# A minibinder for an Lrp/AsnC family transcriptional regulator

Target, an Lrp/AsnC family transcriptional regulator: MDEILKILEEDARISYKELAEITGLTEEEVEEKVKEYVNKGVIKRFKTVIDLEKVGEEKVYAMVDLQLNPVRGEGYDLTAKRISNFPQVKEVYLVSGAHDLSVLVEGDTIKDVAFFVSDKLATLDRVYHTTTHFILKKYKEYGEILFETEKNHRLAISL

Starting minibinder: SRFIELLREALRQLPGFTPEDVEAFVEFFERDPTGVTFEEDENGEISSDGEAFLEFLRRQAQR

Predicted structure:
């Protein structure tokens, strides 16, 4: 993987000046490469990871396992793409094991999530079974720890 | 079951949950297992999964 992409994956706010120093490129070359990656869709977007519990604006999440009826000559792509079009669906995976697709559902309330599953996912033609795993607490997401560590506790006491 | 009774009680405390919503959610919960064990032990104790889910609902009621 290109060094620019590796660095941006770890620090999206790094300056082009710093990227140029690390890579041995000019700032203009770095800027050109980053623009081309965005234009070609190699870089999809820049995103901020936020601890929504600390903001007090938590949503409800569930990981929903789907089992699909087999259809000769048809893979899972059509169903996965159809599911991907629901705005409540944040992630869709084809997975190994006892179920076929794994889907992350987001809603404002537990009612919204449960009824989306029953009304929109469980009713798809190829879906014959759903298993809904409500996410009760997030401990780590995108590599970011979402709980207080021993280090933070000690700092609070010493001040 | 005892868990289902406790589930109904917790759901009634949620803002915007009508009596119809409570029964619809219980039906969903019974038909489409949410990964929470409904079973009670020999002493009538709710599973740790069941207790965690009820605590989650109590936190939702405070929002």
């Amino acid at each position: 993987m290109d060094e620019i992409l590796k660095i941006l994956e770890e620090d999206a706010r790094i300056s082009y000046k710093e990227l140029a120093e690390i890579t041995g490129l000019t700032e203009e070359e770095v800027e050109e490469k980053v623009k081309e990656y965005v234009n070609k869709g190699v870089i999809k977007r820049f995103k901020t990871v936020i601890d929504l519990e600390k903001v007090g604006e938590e949503k409800v999440y569930a990981m929903v396992d789907l089992q699909l009826n087999p259809v000769r000559g048809e893979g899972y792509d059509l169903t996965a793409k159809r599911i991907s079009n629901f705005p409540q669906v944040k992630e869709v995976y084809l997975v190994s094991g006892a179920h076929d697709l794994s889907v992350l559902v987001e809603g404002d309330t537990i009612k919204d999530v449960a009824f989306f599953v029953s009304d929109k996912l469980a009713t798809l033609d190829r879906v014959y079974h759903t298993t809904t795993h409500f996410i009760l607490k997030k401990y780590k997401e995108y590599g970011e720890i979402l709980f207080e560590t021993e280090k933070n506790h000690r700092l609070a006491i010493s001040l | 079951s005892r868990f289902i009774e406790l589930l109904r009680e917790a759901l009634r405390q949620l803002p915007g949950f009508t009596p119809e919503d409570v029964e619809a959610f219980v039906e969903f919960f019974e038909r489409d297992p949410t990964g929470v064990t409904f079973e009670e032990d020999e002493n009538g104790e709710i599973s740790s999964d069941g207790e965690a889910f009820l605590e989650f609902l109590r936190r939702q009621a405070q929002r």

Every structure and binding verdict here comes from computation, not from experiment.

## 1. F17→I

The first candidate makes the change F17→I in a binder loop, where the phenylalanine rests against target I110 and K111. This is predicted to weaken binding, so the starting design remains the running best. Isoleucine reaches only K111, and binder G16 loses its backbone hydrogen bond to that lysine. The shorter, branched side chain probably seats the loop less well.

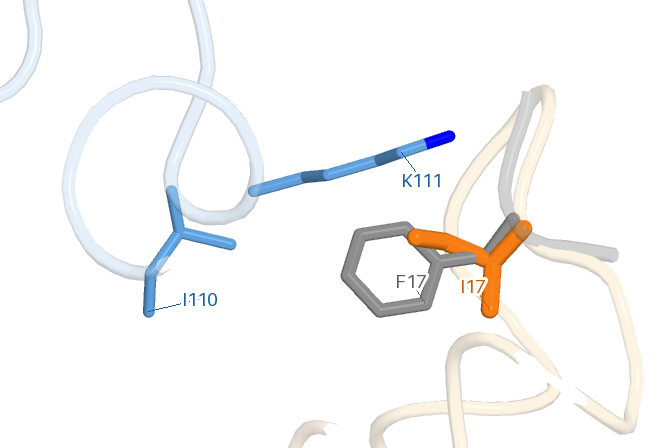
F17→I beside target I110 and K111, with the old side chain gray, the new one orange and target residues blue. The close-ups each come from a single predicted structure, whose polar contacts are dashed; only those that persist from model to model count as bonds in the text.

## 2. F56→M and R63→K

Binder F56, in helix 3, lies against target V60 and L136, while the terminal R63 hydrogen-bonds to the backbone of target E58 and D108. Changing both gives a candidate that is inferior by the score. Methionine retains only L136, and lysine only E58. Either loss could be responsible.

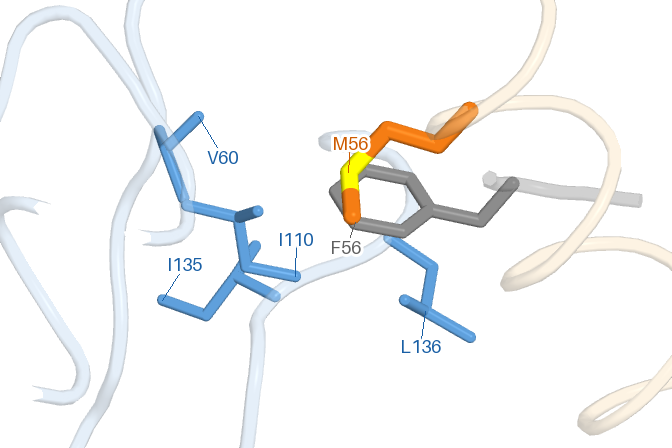
F56→M with target V60, I110, I135 and L136.

## 3. F56→Y

Here a hydroxyl is added to the binder ring that touches target V60 and L136. The predicted effect is neutral, and the change is not kept. Tyrosine holds on to L136 and trades V60 for target I110, apparently an even exchange of hydrophobic partners.

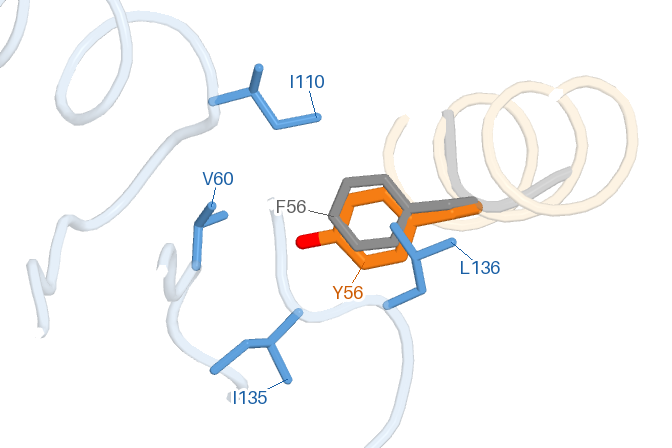
F56→Y with target V60, I110, I135 and L136.

## 4. L14→I and R63→V

Binder L14, in a loop, only grazes target I110, and R63 bonds to the target backbone at E58 and D108. With both replaced, the score is essentially level and the running best stands. Isoleucine remains peripheral, and valine makes no lasting contact. The hydrogen bonds of R63 thus look dispensable, which casts suspicion on F56→M in candidate 2 without isolating it.

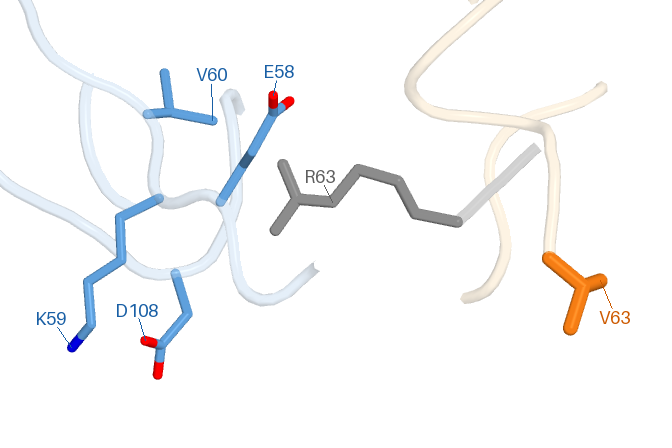
R63→V near target E58, K59, V60 and D108.

## 5. G16→Y

This change puts a large ring on a binder glycine whose backbone hydrogen-bonds to target K111. It is expected neither to help nor to hurt, so glycine stays. Tyrosine preserves the bond and lies against target T109, I110 and K111. There is evidently room for it, but the contacts do not explain why the added packing earns nothing.

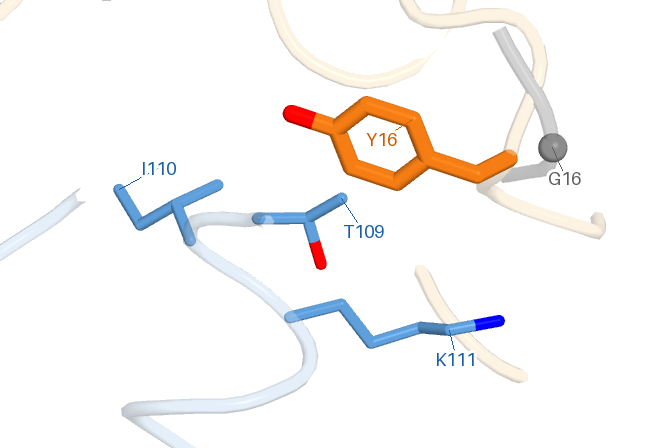
G16→Y against target T109, I110 and K111.

## 6. D32→N

In the loop after helix 2, binder D32 hydrogen-bonds to T130 and T132 of a target strand and touches T131. Swapping its carboxylate for an amide leaves predicted binding about the same, and aspartate is retained. Asparagine keeps only the T130 bond, while binder F28 picks up target S118. The negative charge seems unnecessary against these uncharged threonines.

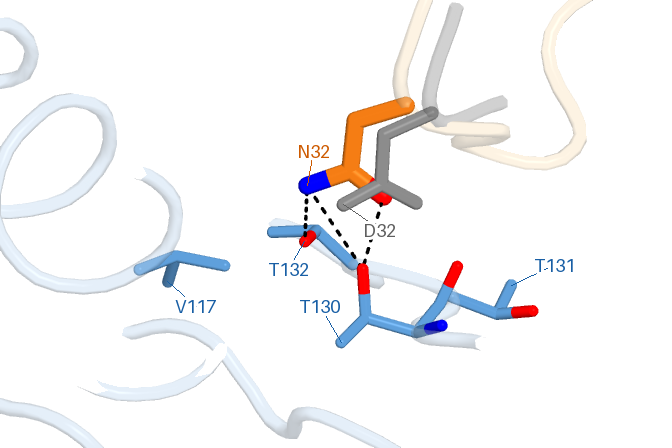
D32→N with target V117, T130, T131 and T132.

## 7. L14→R

Arginine now replaces the binder leucine that brushes target I110. The predicted effect is negative, and the candidate is dropped. R14 finds no stable partner, binder F53 leaves I110, and binder R59 sits near the like-charged target K137. Since isoleucine was tolerated in candidate 4, a hydrophobic residue here may support the surrounding packing.

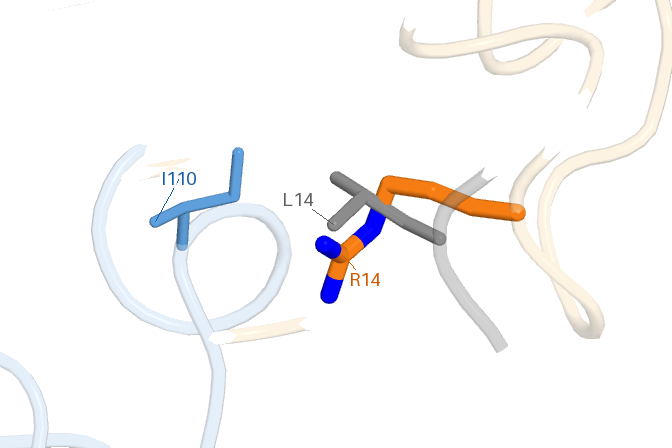
L14→R near target I110.

## 8. T34→K and F53→K

Binder T34 lies at the fringe of target T132 and H133, whereas F53, in helix 3, presses against target I110, F134 and L136. Making both lysine is predicted to weaken binding greatly, and the model can no longer place the binder reliably. A charge driven into that hydrophobic patch is the likelier cause, although neither change is tested alone.

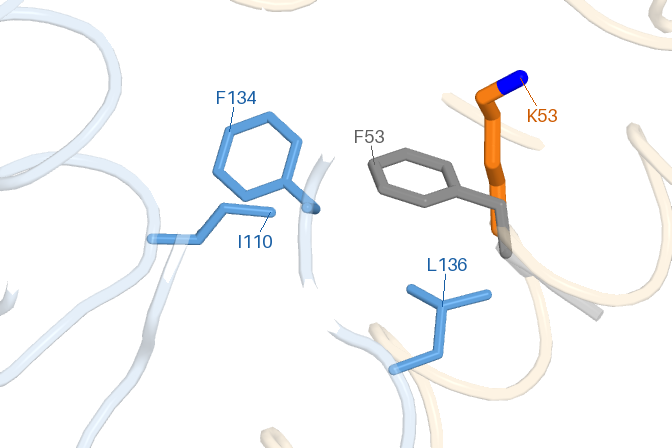
F53→K laid onto the running best's pose, with target I110, F134 and L136.

## 9. F17→L and F28→L

This candidate shrinks binder F17, which touches target I110 and K111, and F28, which reaches from helix 2 to target A114, V117, T132 and F134. The pair is expected to hurt and is discarded. The pose is too uncertain to read new contacts from. Leucine may cover these surfaces less fully than a ring, but the two effects cannot be separated.

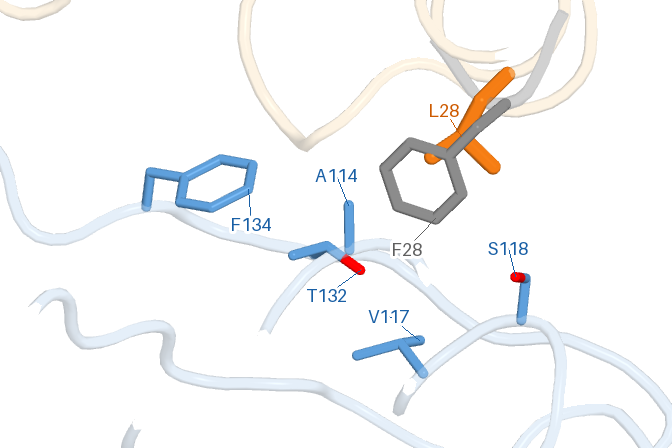
F28→L with target A114, V117, S118, T132 and F134.

## 10. D21→Q and A52→K

Binder D21, in helix 2, forms a salt bridge with target K111, and A52, in helix 3, just skims target L136. The double change is inferior by the score. Glutamine hydrogen-bonds to K111 and touches target F115, K52 stays marginal, and binder F17 loses target I110. Giving up the charge pair is a plausible cost, though the added lysine may contribute.

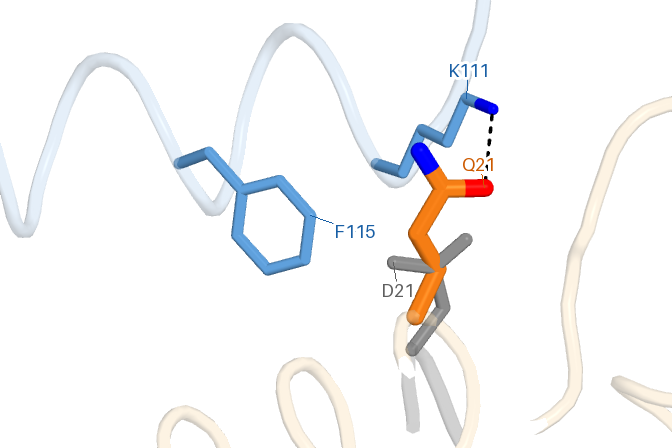
D21→Q beside target K111 and F115.

## 11. L57→P

Proline takes the place of a leucine in binder helix 3 that leans on target I110. The predicted effect is strongly negative, with no dependable pose, and leucine stays. Proline lacks the backbone NH needed for helical hydrogen bonding, so it probably distorts the helix carrying F53 and F56 as well as removing leucine's packing.

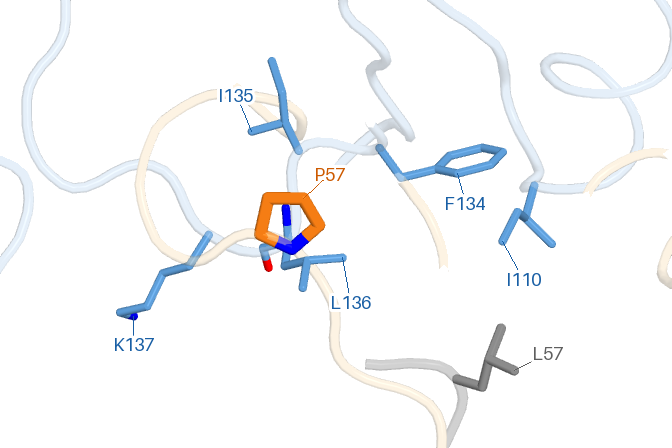
L57→P laid onto the running best's pose, with target I110, F134, I135, L136 and K137.

## 12. A24→R

Binder A24, in helix 2, touches F115 on a target helix. Arginine here is predicted to strengthen binding, and this candidate becomes the running best. R24 still lies against F115 and extends to a salt bridge with target D119. The side chain seems to suit both neighbours, offering an aliphatic stem to the ring and a positive tip to the carboxylate.

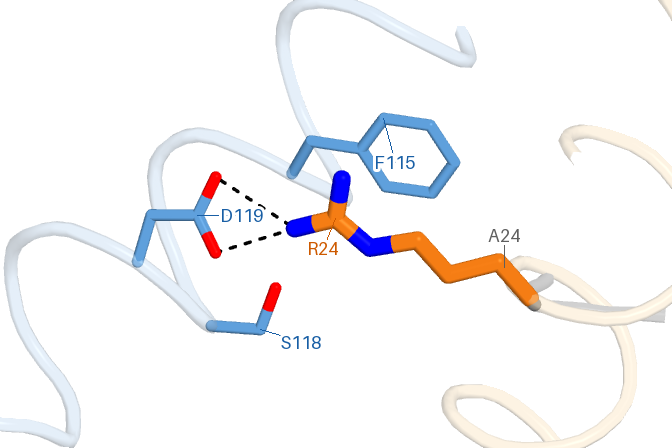
A24→R with target F115, S118 and D119.

## 13. T34→M and F56→Y

In the running best, binder T34 hydrogen-bonds to the backbone of target T132, and F56 touches target V60, I110 and L136. Changing both makes no real difference to the score, so the pair is not adopted. Methionine lies against target T132 and F134, tyrosine gives up V60, and binder P33 loses target T131. The gains and losses appear to cancel.

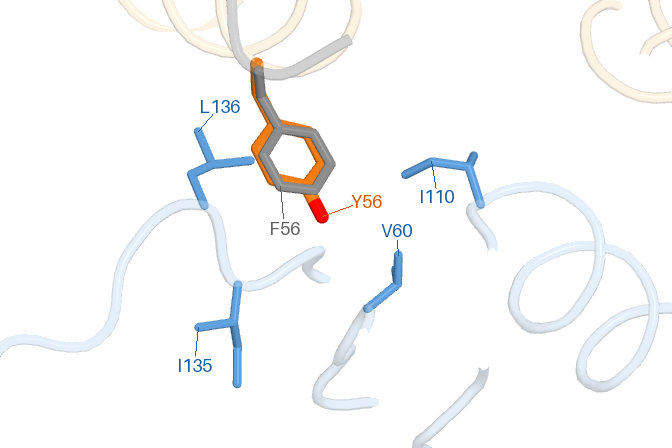
F56→Y near target V60, I110, I135 and L136.

## 14. P33→G

Binder P33 sits in the loop beside the target strand, its ring against H129 and T131. Glycine is expected to help, and it is carried forward. G33 hardly touches T131, but binder T34 now reaches target F134. Freed from proline's constraint, the loop can probably settle more comfortably along the strand.

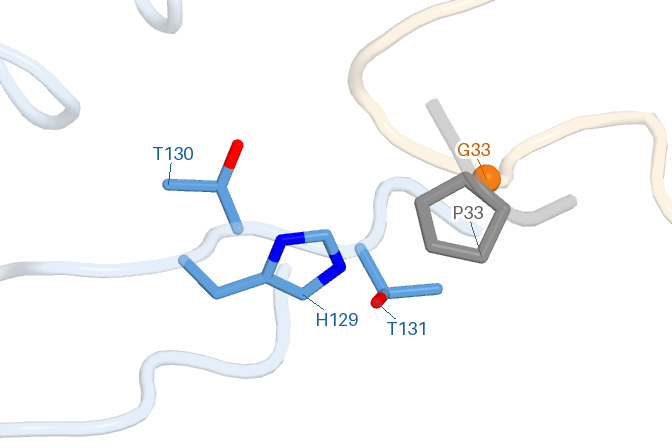
P33→G beside target H129, T130 and T131.

## 15. T34→M and F56→Y

The changes of candidate 13 are now made with G33 in place. Beforehand, binder T34 bonds to the backbone of target T132 and touches F134, while F56 meets target V60 and L136. This candidate is superior by the score and becomes the running best.

M34 lies against target T132 and F134, and Y56 against I110 and L136. Binder G33 gains a backbone-to-backbone hydrogen bond with target T130, and binder Q60 reaches I110. Meanwhile, binder F17 and F53 leave I110, and F28 leaves F134. The different outcome suggests that the pair benefits from the glycine loop, though neither change can take the credit alone.

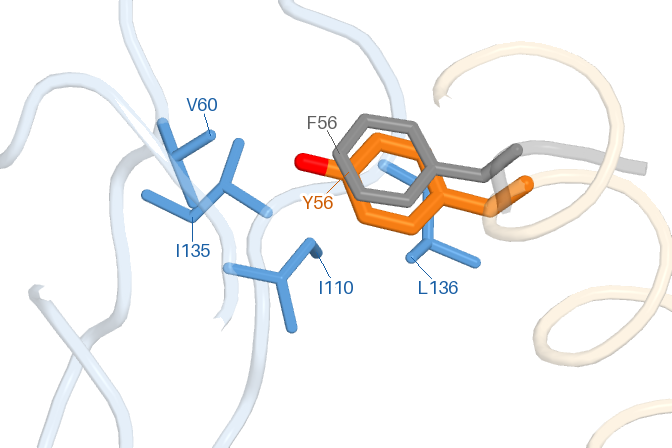
F56→Y among target V60, I110, I135 and L136.

## 16. G35→L

Further along the same binder loop, G35 has no persistent contact with the target. Leucine is predicted to weaken binding and is not kept. It makes no lasting contact either, and binder D32 stops packing against target T130. The cost is probably indirect, with the loop favoring a shape that glycine adopts more easily.

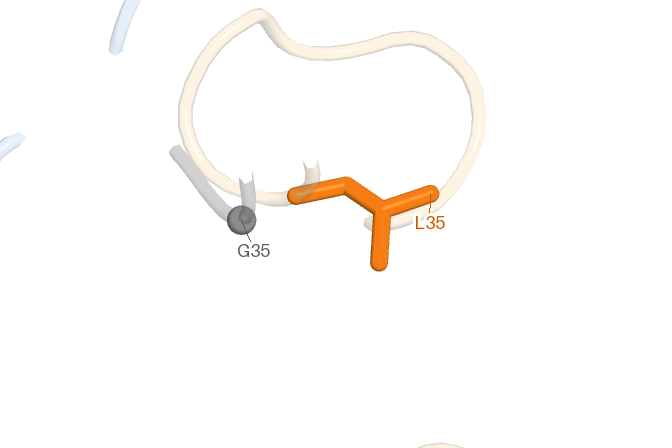
G35→L, with no target residue close enough to be drawn.

## 17. V36→K

The next binder loop residue, V36, also stays clear of the target. With lysine there, predicted binding is practically unchanged, and valine remains. K36 finds no regular partner, so this position seems to lie outside the working interface.

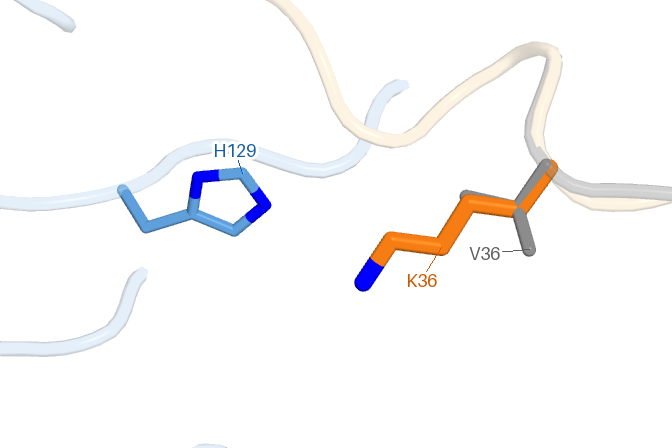
V36→K with target H129.

## 18. A52→R

Arginine replaces the alanine in binder helix 3 that skims target L136. The candidate is about equal by the score, and the running best holds. R52 is just as marginal. This tolerance of a positive charge points toward D21→Q as the cost in candidate 10, though the background differs.

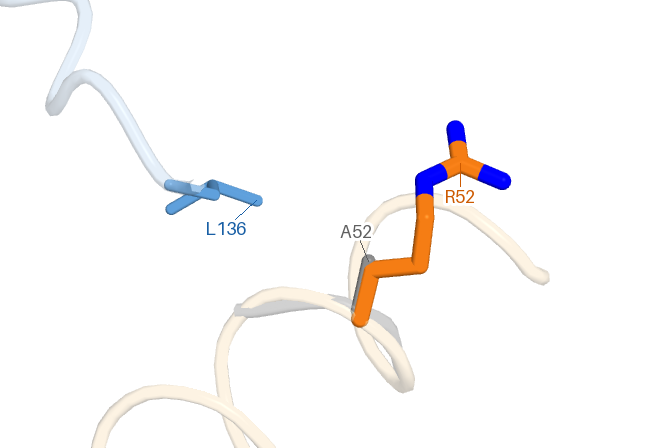
A52→R near target L136.

## 19. F25→N

Binder F25 projects from helix 2 onto target I110, A114 and F134. Asparagine is expected to hurt badly, and phenylalanine is retained. N25 touches only target F115, while binder F28 loses target T132 and G33 loses its bond to target T130. A small polar residue probably cannot fill this hydrophobic site, and the disturbance spreads to the loop.

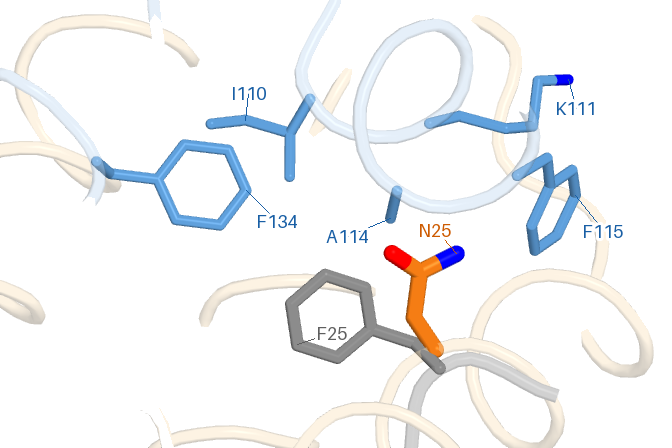
F25→N with target I110, K111, A114, F115 and F134.

## The best design and what the target wants

Candidate 15 is the best overall, carrying A24→R, P33→G, T34→M and F56→Y. It is far superior to the start by the score, and its interface is predicted with confidence.

Final minibinder: SRFIELLREALRQLPGFTPEDVERFVEFFERDGMGVTFEEDENGEISSDGEAFLEYLRRQAQR

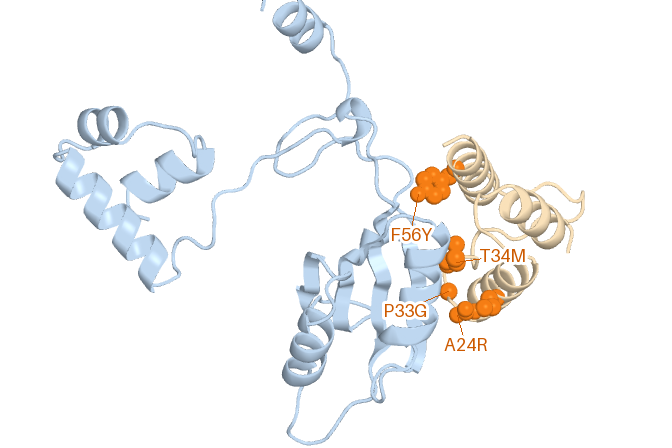
The whole final complex, with the target pale blue, the binder pale orange and side chains that differ from the start as orange spheres.

The predictions favor a hydrophobic centre over target I110, A114, V117, F134 and L136. Binder F25 is the clearest anchor. F28 and F53 appear to support it, although each was changed only in a pair, and L57 belongs to the same surface. Position 56 accepts phenylalanine or tyrosine, while position 17 fares better with phenylalanine than with isoleucine.

At the rim, the models favor complementary charges, with binder R24 facing target D119 and, less certainly, binder D21 facing target K111. Along target T130 to F134, they favor a polar hydrogen-bonding residue at binder position 32, glycines at 33 and 35, and methionine at 34 together with Y56.

Binder positions 16, 36, 52 and 63 look tolerant, with little to gain from the changes tried. The predictions argue against polar or charged residues in the hydrophobic centre, arginine at 14, proline within helix 3, and a bulky residue at 35.